The binder covered a mostly helical surface of the Trk system potassium uptake protein (TrkA), where exposed hydrophobic side chains lay among arginines, amides and acidic loop residues. It was a 71-residue minibinder that met this surface mainly through its first and second helices.

Target sequence: MNVVIMGCGRVGARIASELDSEGHAVSVIDMEVNAFQLLPREFQGKRVSGNGVDRRIQLEAGIEAADVFMALANGDNRNAMAAQVAMHQHKVERVVARIFDPERAEVYRELGIEAVNPTTVVAQLALEAAFGTE

Starting binder sequence: NKKAIEFALQQVKVLNVIDDLEDKEGQEITDSHLEKVIAKMDDAEKVVNKMTAKDYEKLLEAIIKILLADN

Backbone model:
Amino acid sequence: MNVVIMGCGRVGARIASELDSEGHAVSVIDMEVNAFQLLPREFQGKRVSGNGVDRRIQLEAGIEAADVFMALANGDNRNAMAAQVAMHQHKVERVVARIFDPERAEVYRELGIEAVNPTTVVAQLALEAAFGTE
Amino acid sequence: NKKAIEFALQQVKVLNVIDDLEDKEGQEITDSHLEKVIAKMDDAEKVVNKMTAKDYEKLLEAIIKILLADN
């Protein structure tokens, strides 16, 4: 698959590395060139320096051929706006965005974005670790 | 939540303005422009439950001024 990822933090770099190792074509966008140091040496995907909300930076990352776009930067509005560019301007079929506000994550889901809410996920995992299943 | 939906739709409006300025007016939209727009949206989000239609009009006007400014 062709995958474009905005945000080369710890999560974005890990996902990019795993997909690359599985033979997917991966492009990673980040404004900070130093963020790409989190990618392993064997990473064969593309590194794109620029603002991932910019439709032209998404084009440089190969968004027109992308099966998936993932917005994994810090900041819900940055992720939401980048996801909306990928979905509405570039017509990417599967658009994922990390949204920390659970109420806003639900709104973006209603608009067709696959919003992932780490707050809800971490809370559920922490409760499971502390109390288990019945 | 109607207020959260209105805010999400405002983001679409902002992106459409950016596109129109680039495509129809030939405006160069830089990383600095985009970062200032994102910051403005971050500030607006803090008061989203209190925003009126007039507040959204003022927000859009402020964003257009940012996009038209030299960097």

All structures and effects on binding described here were computed, not measured, and reflect how a structure prediction model judged the interface. Each round made substitutions in the current lead, which at first was the starting binder.

## Round 1: L15M + V48L

Binder L15, in helix 1, rested on target M81 and V85, while V48, in helix 2, only grazed target R104. With L15M + V48L, predicted affinity fell sharply, and the starting binder remained the current lead. The model could not place the variant with confidence. Flexible methionine may have fitted the hydrophobic patch less well than leucine, but neither substitution was tested alone.

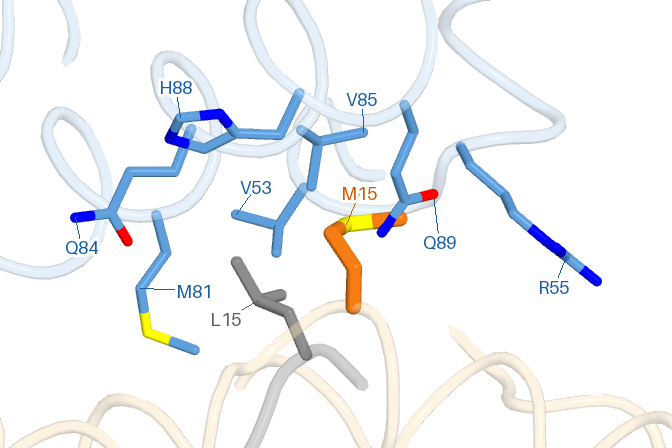
L15M is laid onto the earlier design's pose, with the old side chain gray, the new one orange, and target V53, R55, M81, Q84, V85, H88 and Q89 blue. Only one of the repeated predictions is pictured each time, with dashes for its possible hydrogen bonds; the text counts only contacts that most of the models share.

## Round 2: V12K

Binder V12, in helix 1, scarcely reached target Q84. For this binder, V12K was predicted to help binding, and it was carried forward. The lysine lay against target H88, which suggested that a longer side chain could cover surface beyond the reach of valine.

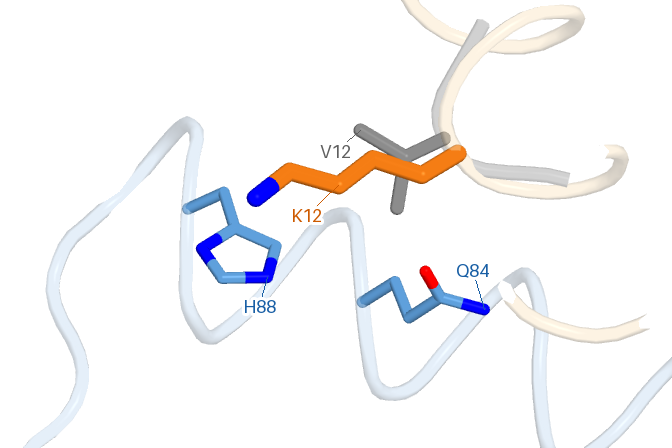
V12K is shown with target Q84 and H88.

## Round 3: A4L

Near the start of helix 1, binder A4 made only glancing contact with target V107. The binder bearing A4L was predicted to engage the target more tightly than the current lead, and replaced it. Leucine packed against target E103, R104 and V107, probably burying more nonpolar surface. Elsewhere, binder D31 and M41 gained contact with target M31 and M81, respectively.

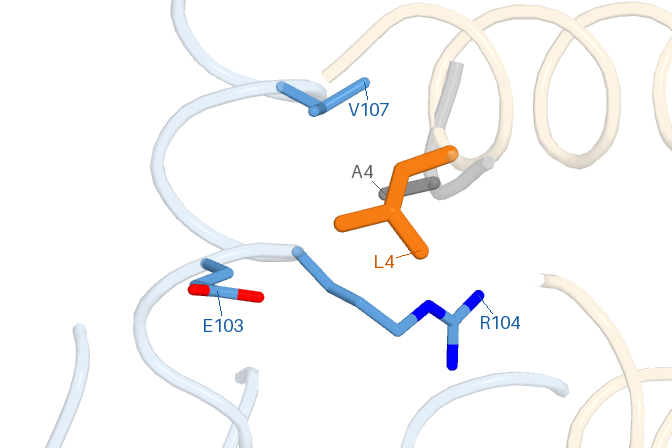
A4L is shown with target E103, R104 and V107.

## Round 4: I5F

Binder I5, in helix 1, sat against target V107. For I5F, the model expected binding to hold, and the current lead was unchanged. The ring kept that contact and extended to target E110 and L111, but the wider coverage apparently added little.

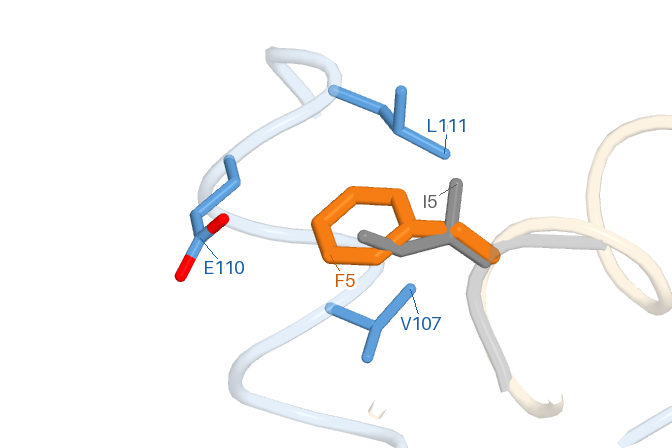
I5F is shown with target V107, E110 and L111.

## Round 5: I5S + L34N

Binder I5 touched target V107, and L34, in helix 2, lay across target loop residues N51 and D54. Modifying the binder through I5S + L34N greatly lowered its predicted affinity, and the pair was dropped. No reliable pose emerged. Both substitutions traded a hydrophobic side chain for a smaller, polar one, so lost packing was a plausible cause on either helix.

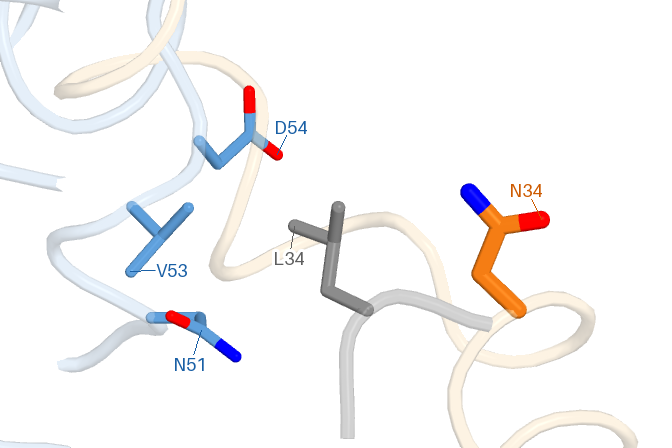
L34N is laid onto the earlier design's pose beside target N51, V53 and D54.

## Round 6: A8V + V14A

In helix 1, binder A8 packed against target Y108, and V14 brushed target M81. A8V + V14A was computed to hinder binding and was not kept. V8 reached target L111 as well as Y108, A14 made no lasting contact, and binder M41 left target M81, although binder E22 gained packing on target R55. A branched side chain may have crowded position 8, or the smaller residue at 14 may have loosened nearby packing.

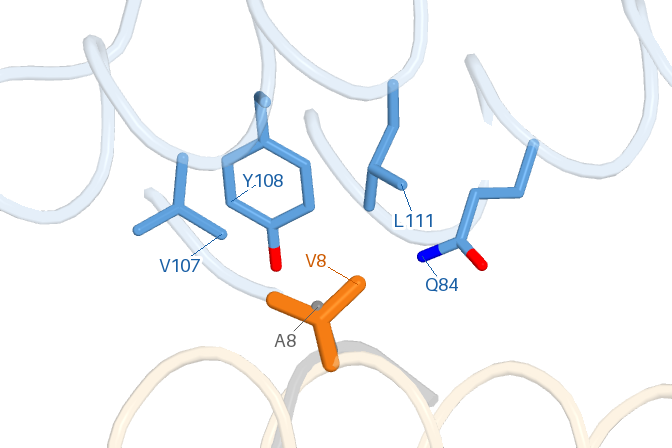
A8V is shown with target Q84, V107, Y108 and L111.

## Round 7: I38L

Binder I38, in helix 2, leaned on target R78. The binder bearing I38L was modelled as engaging the target about as tightly as the current lead, which stayed in place. Leucine made the same contact, while binder V14 took over from M41 against target M81. The site seemed to accept either branching pattern.

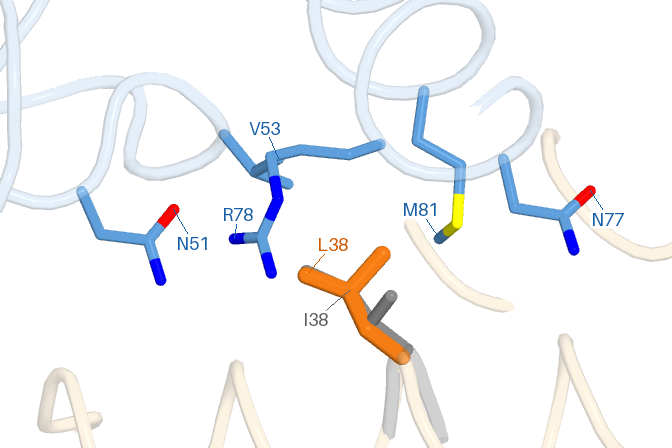
I38L is shown with target N51, V53, N77, R78 and M81.

## Round 8: L15S + E45D

Binder L15 covered target M81 and V85. In helix 2, E45 hydrogen-bonded to target N77 and both packed and formed a salt bridge with target R104, close to the target's acidic D76 and D101. For L15S + E45D, the model expected binding to fall steeply, and the pair was discarded.

D45 kept the hydrogen bond and salt bridge but not the packing. S15 only skimmed target V85 and Q89, and binder D19 lost its hydrogen bond to Q89. Uncovering the hydrophobic patch was the likelier cause, though it was not isolated.

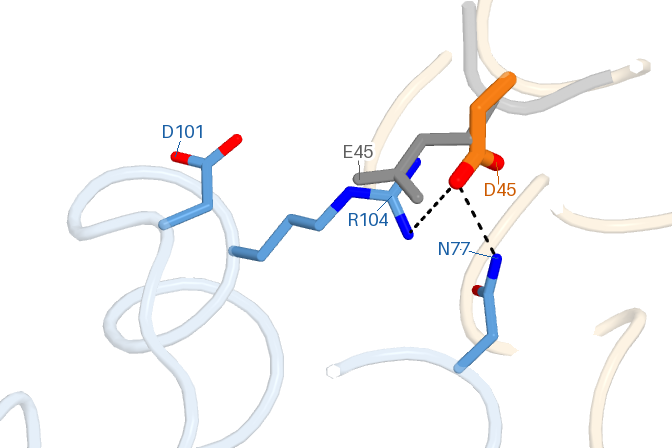
E45D is shown with target N77, D101 and R104.

## Round 9: Q11L + D42E

Binder Q11, in helix 1, hydrogen-bonded to target N77, Q84 and Y108 and rested on target M81. From helix 2, D42 also hydrogen-bonded to N77. With Q11L + D42E, computed affinity dropped a long way, and the current lead stood.

L11 still touched M81 and E42 touched N77, but the hydrogen bonds were gone, and binder D19 and M41 also lost contacts. Leucine's side chain cannot hydrogen-bond and glutamate moves the carboxylate outward, so either could have upset a closely fitted polar network.

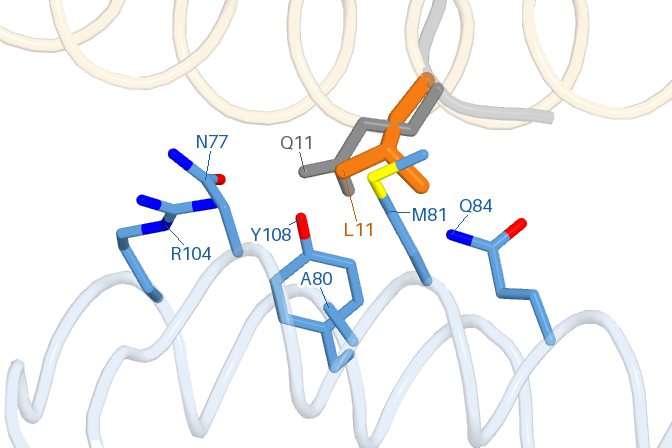
Q11L is shown with target N77, A80, M81, Q84, R104 and Y108.

## Round 10: F7Q + E22D

In helix 1, binder F7 lay on target N77 and R104, while E22 formed salt bridges with target R55 and R56 near the like-charged D54. F7Q + E22D was predicted to hinder binding severely and was set aside. The pose was too uncertain to interpret. Loss of aromatic packing, shorter reach to the arginines, or both could have been responsible.

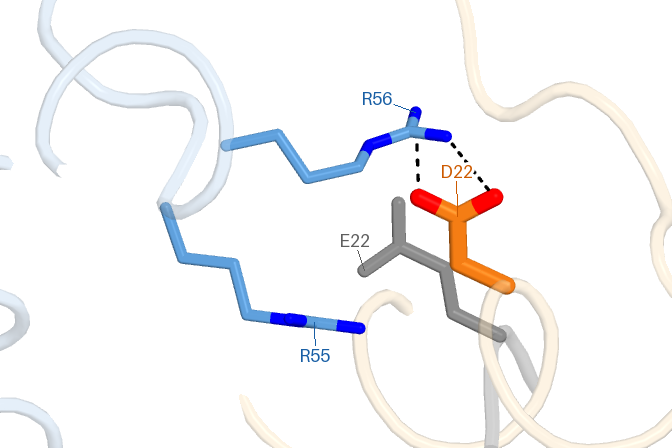
E22D is shown with target R55 and R56.

## Round 11: E22Q + E45Q

Binder E22 paired with target R55 and R56, and E45 with target R104, each also lying near acidic target residues. The binder bearing E22Q + E45Q was expected to bind about as tightly as the current lead and was not adopted. Q22 kept only marginal contacts, Q45 still packed against R104, and binder D19 lost some contacts. Relief of like-charge repulsion may have offset the missing salt bridges.

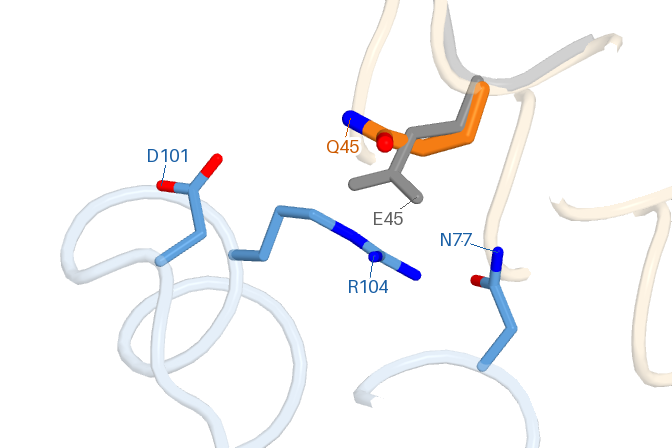
E45Q is shown with target N77, D101 and R104.

## Round 12: D19K + D31S

Binder D19, in helix 1, packed and formed a salt bridge with target R55 and hydrogen-bonded to target Q89. In helix 2, D31 touched target M31 and sat near the negative charge of target D54. For D19K + D31S, the model expected binding to rise, and the variant became the current lead.

K19 lay along R55 and Q89, S31 hydrogen-bonded to target N51, and binder L15 gained a backbone hydrogen bond with Q89. Exchanging repulsion for a hydrogen bond at position 31 was a plausible benefit, but the share of each substitution was unresolved.

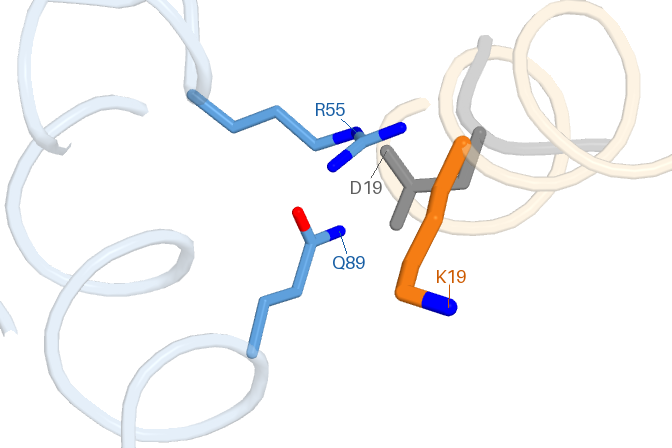
D19K is shown with target R55 and Q89.

## Round 13: E22T + D23Y

At the end of helix 1, binder E22 formed salt bridges with target R55 and R56, and D23 with R55. Through E22T + D23Y, predicted affinity fell heavily, and neither substitution was kept. Neither new residue held a steady contact, and distant binder residues L4 and F7 lost packing on target R104 and N77, respectively. Removing both acids may have released this end of the helix and shifted the pose.

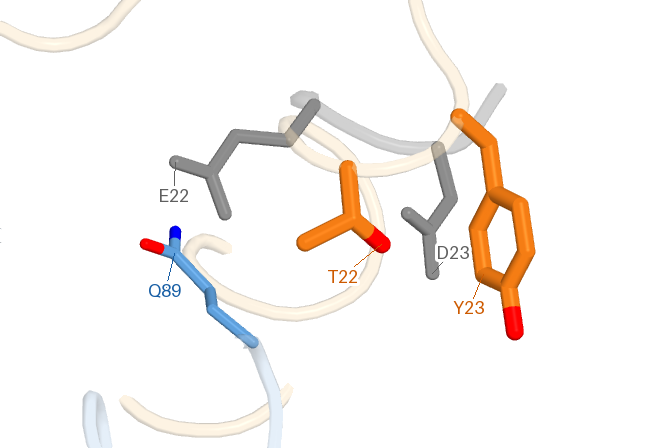
E22T + D23Y is shown with target Q89, with the old binder laid onto the new pose.

## Round 14: I5H

Binder I5 still rested on target V107. I5H was predicted to be binding-neutral, so isoleucine stayed. Histidine touched target V107 and L111, suggesting that a more polar ring could also serve here.

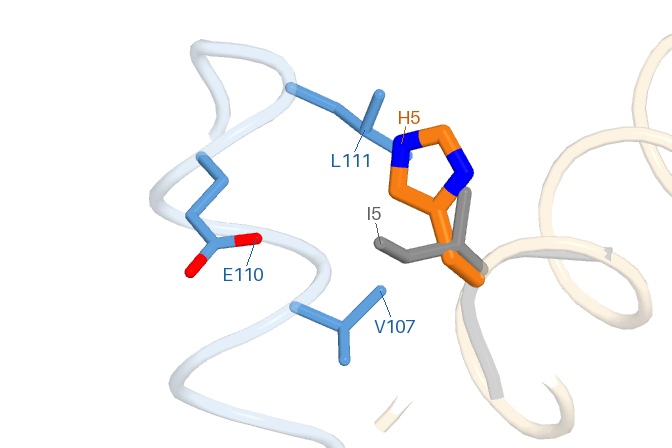
I5H is shown with target V107, E110 and L111.

## Round 15: K19A

Binder K19 lay against target R55 and Q89. In the model, the binder bearing K19A engaged the target about as tightly as the current lead, which kept its lysine. A19 packed against R55 and made a backbone hydrogen bond with it, and binder E22 gained packing there too. The gain in round 12 therefore probably did not depend on lysine's charge or length.

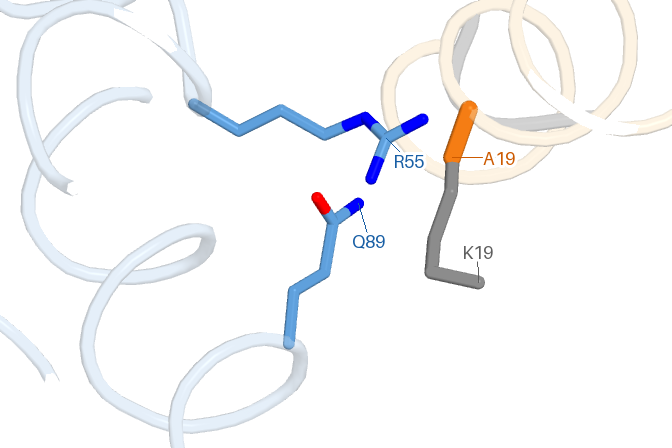
K19A is shown with target R55 and Q89.

## Round 16: L4A

Binder L4 spanned target E103, R104 and V107. For L4A, the model expected binding to hold, and leucine was retained. Alanine touched only V107, and binder E45 moved near target D76 again. The contacts did not explain why reversing round 3 cost so little, though the intervening substitutions may have made this packing less important.

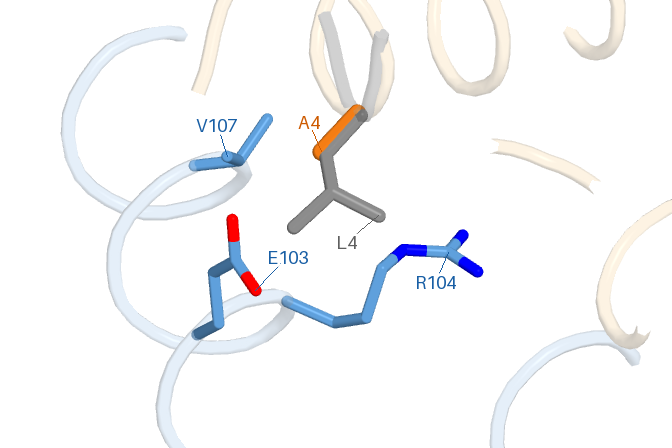
L4A is shown with target E103, R104 and V107.

## Round 17: L4K

The same binder leucine, on target E103, R104 and V107, was next changed to lysine. With L4K, predicted affinity held steady, and the current lead did not change. K4 formed salt bridges with target D101 and E103 and packed against E103 and R104, but left V107. Charge pairing may have roughly compensated for the lost hydrophobic contact.

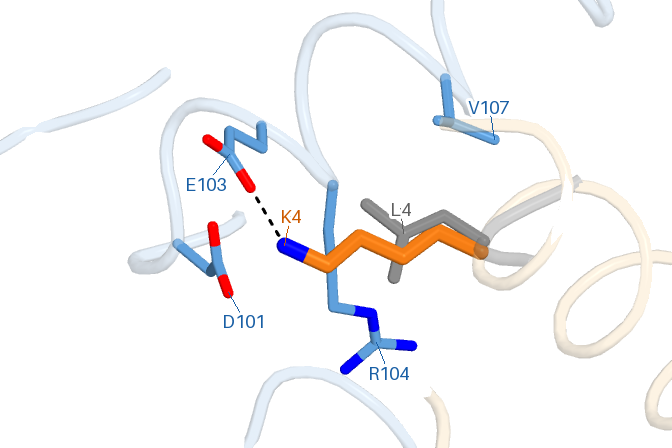
L4K is shown with target D101, E103, R104 and V107.

## Round 18: I5Y + E45A

Binder I5 contacted target V107, while E45 bonded to target N77 and R104 beside the like-charged D101. I5Y + E45A was computed to be binding-neutral and was not carried forward. Y5 covered target V107 and L111, and A45 hardly reached N77 or R104. As in round 11, the glutamate seemed to offer little net benefit, although tyrosine could have masked a loss.

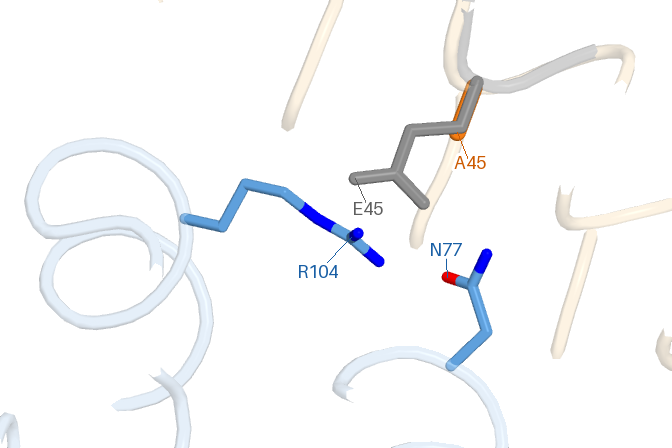
E45A is shown with target N77 and R104.

## Round 19: K12E

Binder K12 rested on target H88. The binder bearing K12E was predicted to engage the target about as tightly as the current lead, and lysine stayed. Glutamate preserved the H88 contact and added a backbone hydrogen bond with target Q84. Since opposite charges fared alike, side-chain reach probably mattered more than charge.

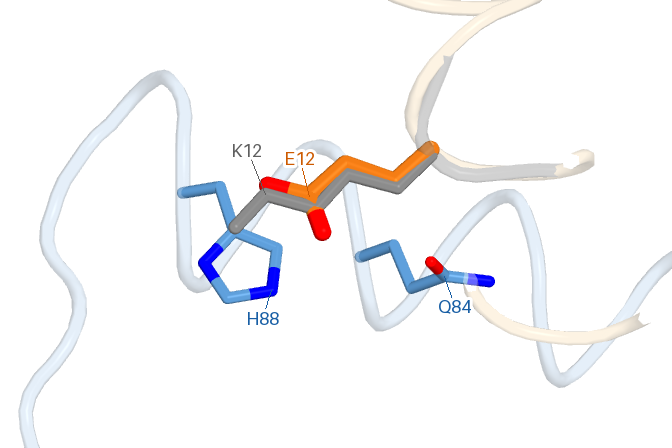
K12E is shown with target Q84 and H88.

## The final design

The best design was the lead from round 12, carrying A4L + V12K + D19K + D31S. Its interface was modelled with confidence, and its predicted binding was far better than that of the starting binder.

Final binder sequence: NKKLIEFALQQKKVLNVIKDLEDKEGQEITSSHLEKVIAKMDDAEKVVNKMTAKDYEKLLEAIIKILLADN

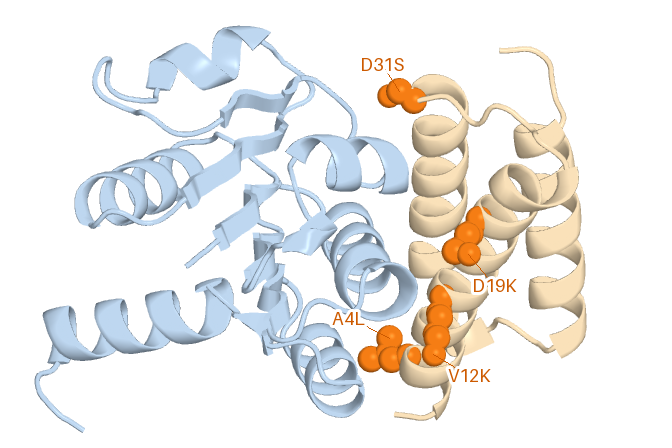
The final complex is shown with the target pale blue, the binder pale orange, and the side chains that differ from the start as orange spheres.

## What this target wants from a binder

At the centre of the interface, the predictions favored binder L15 over target M81 and V85, with Q11 and D42 hydrogen-bonding to target N77. Around these, they favored an aromatic residue at binder position 7, a small one at 8, and aliphatic side chains at 34 and 38. Binder E22 and D23 suited the target's R55 and R56 patch, although glutamine was tolerated at 22 while D23 remained. Most of these preferences came from paired substitutions, so their individual weights are uncertain. Binder E35, paired with target R78, was never varied.

The predictions also favored a long side chain of either charge at binder position 12, reaching target H88, and serine at 31 together with lysine or alanine at 19. Leucine at 4 helped predicted binding early but was later interchangeable with alanine or lysine. Position 5 accepted several rings, and 45 did not appear to need its charge.

The changes to avoid, on this computed evidence, are small polar residues in place of binder L15 or L34, disruption of the hydrogen bonds around target N77, and removal of both binder acids at 22 and 23.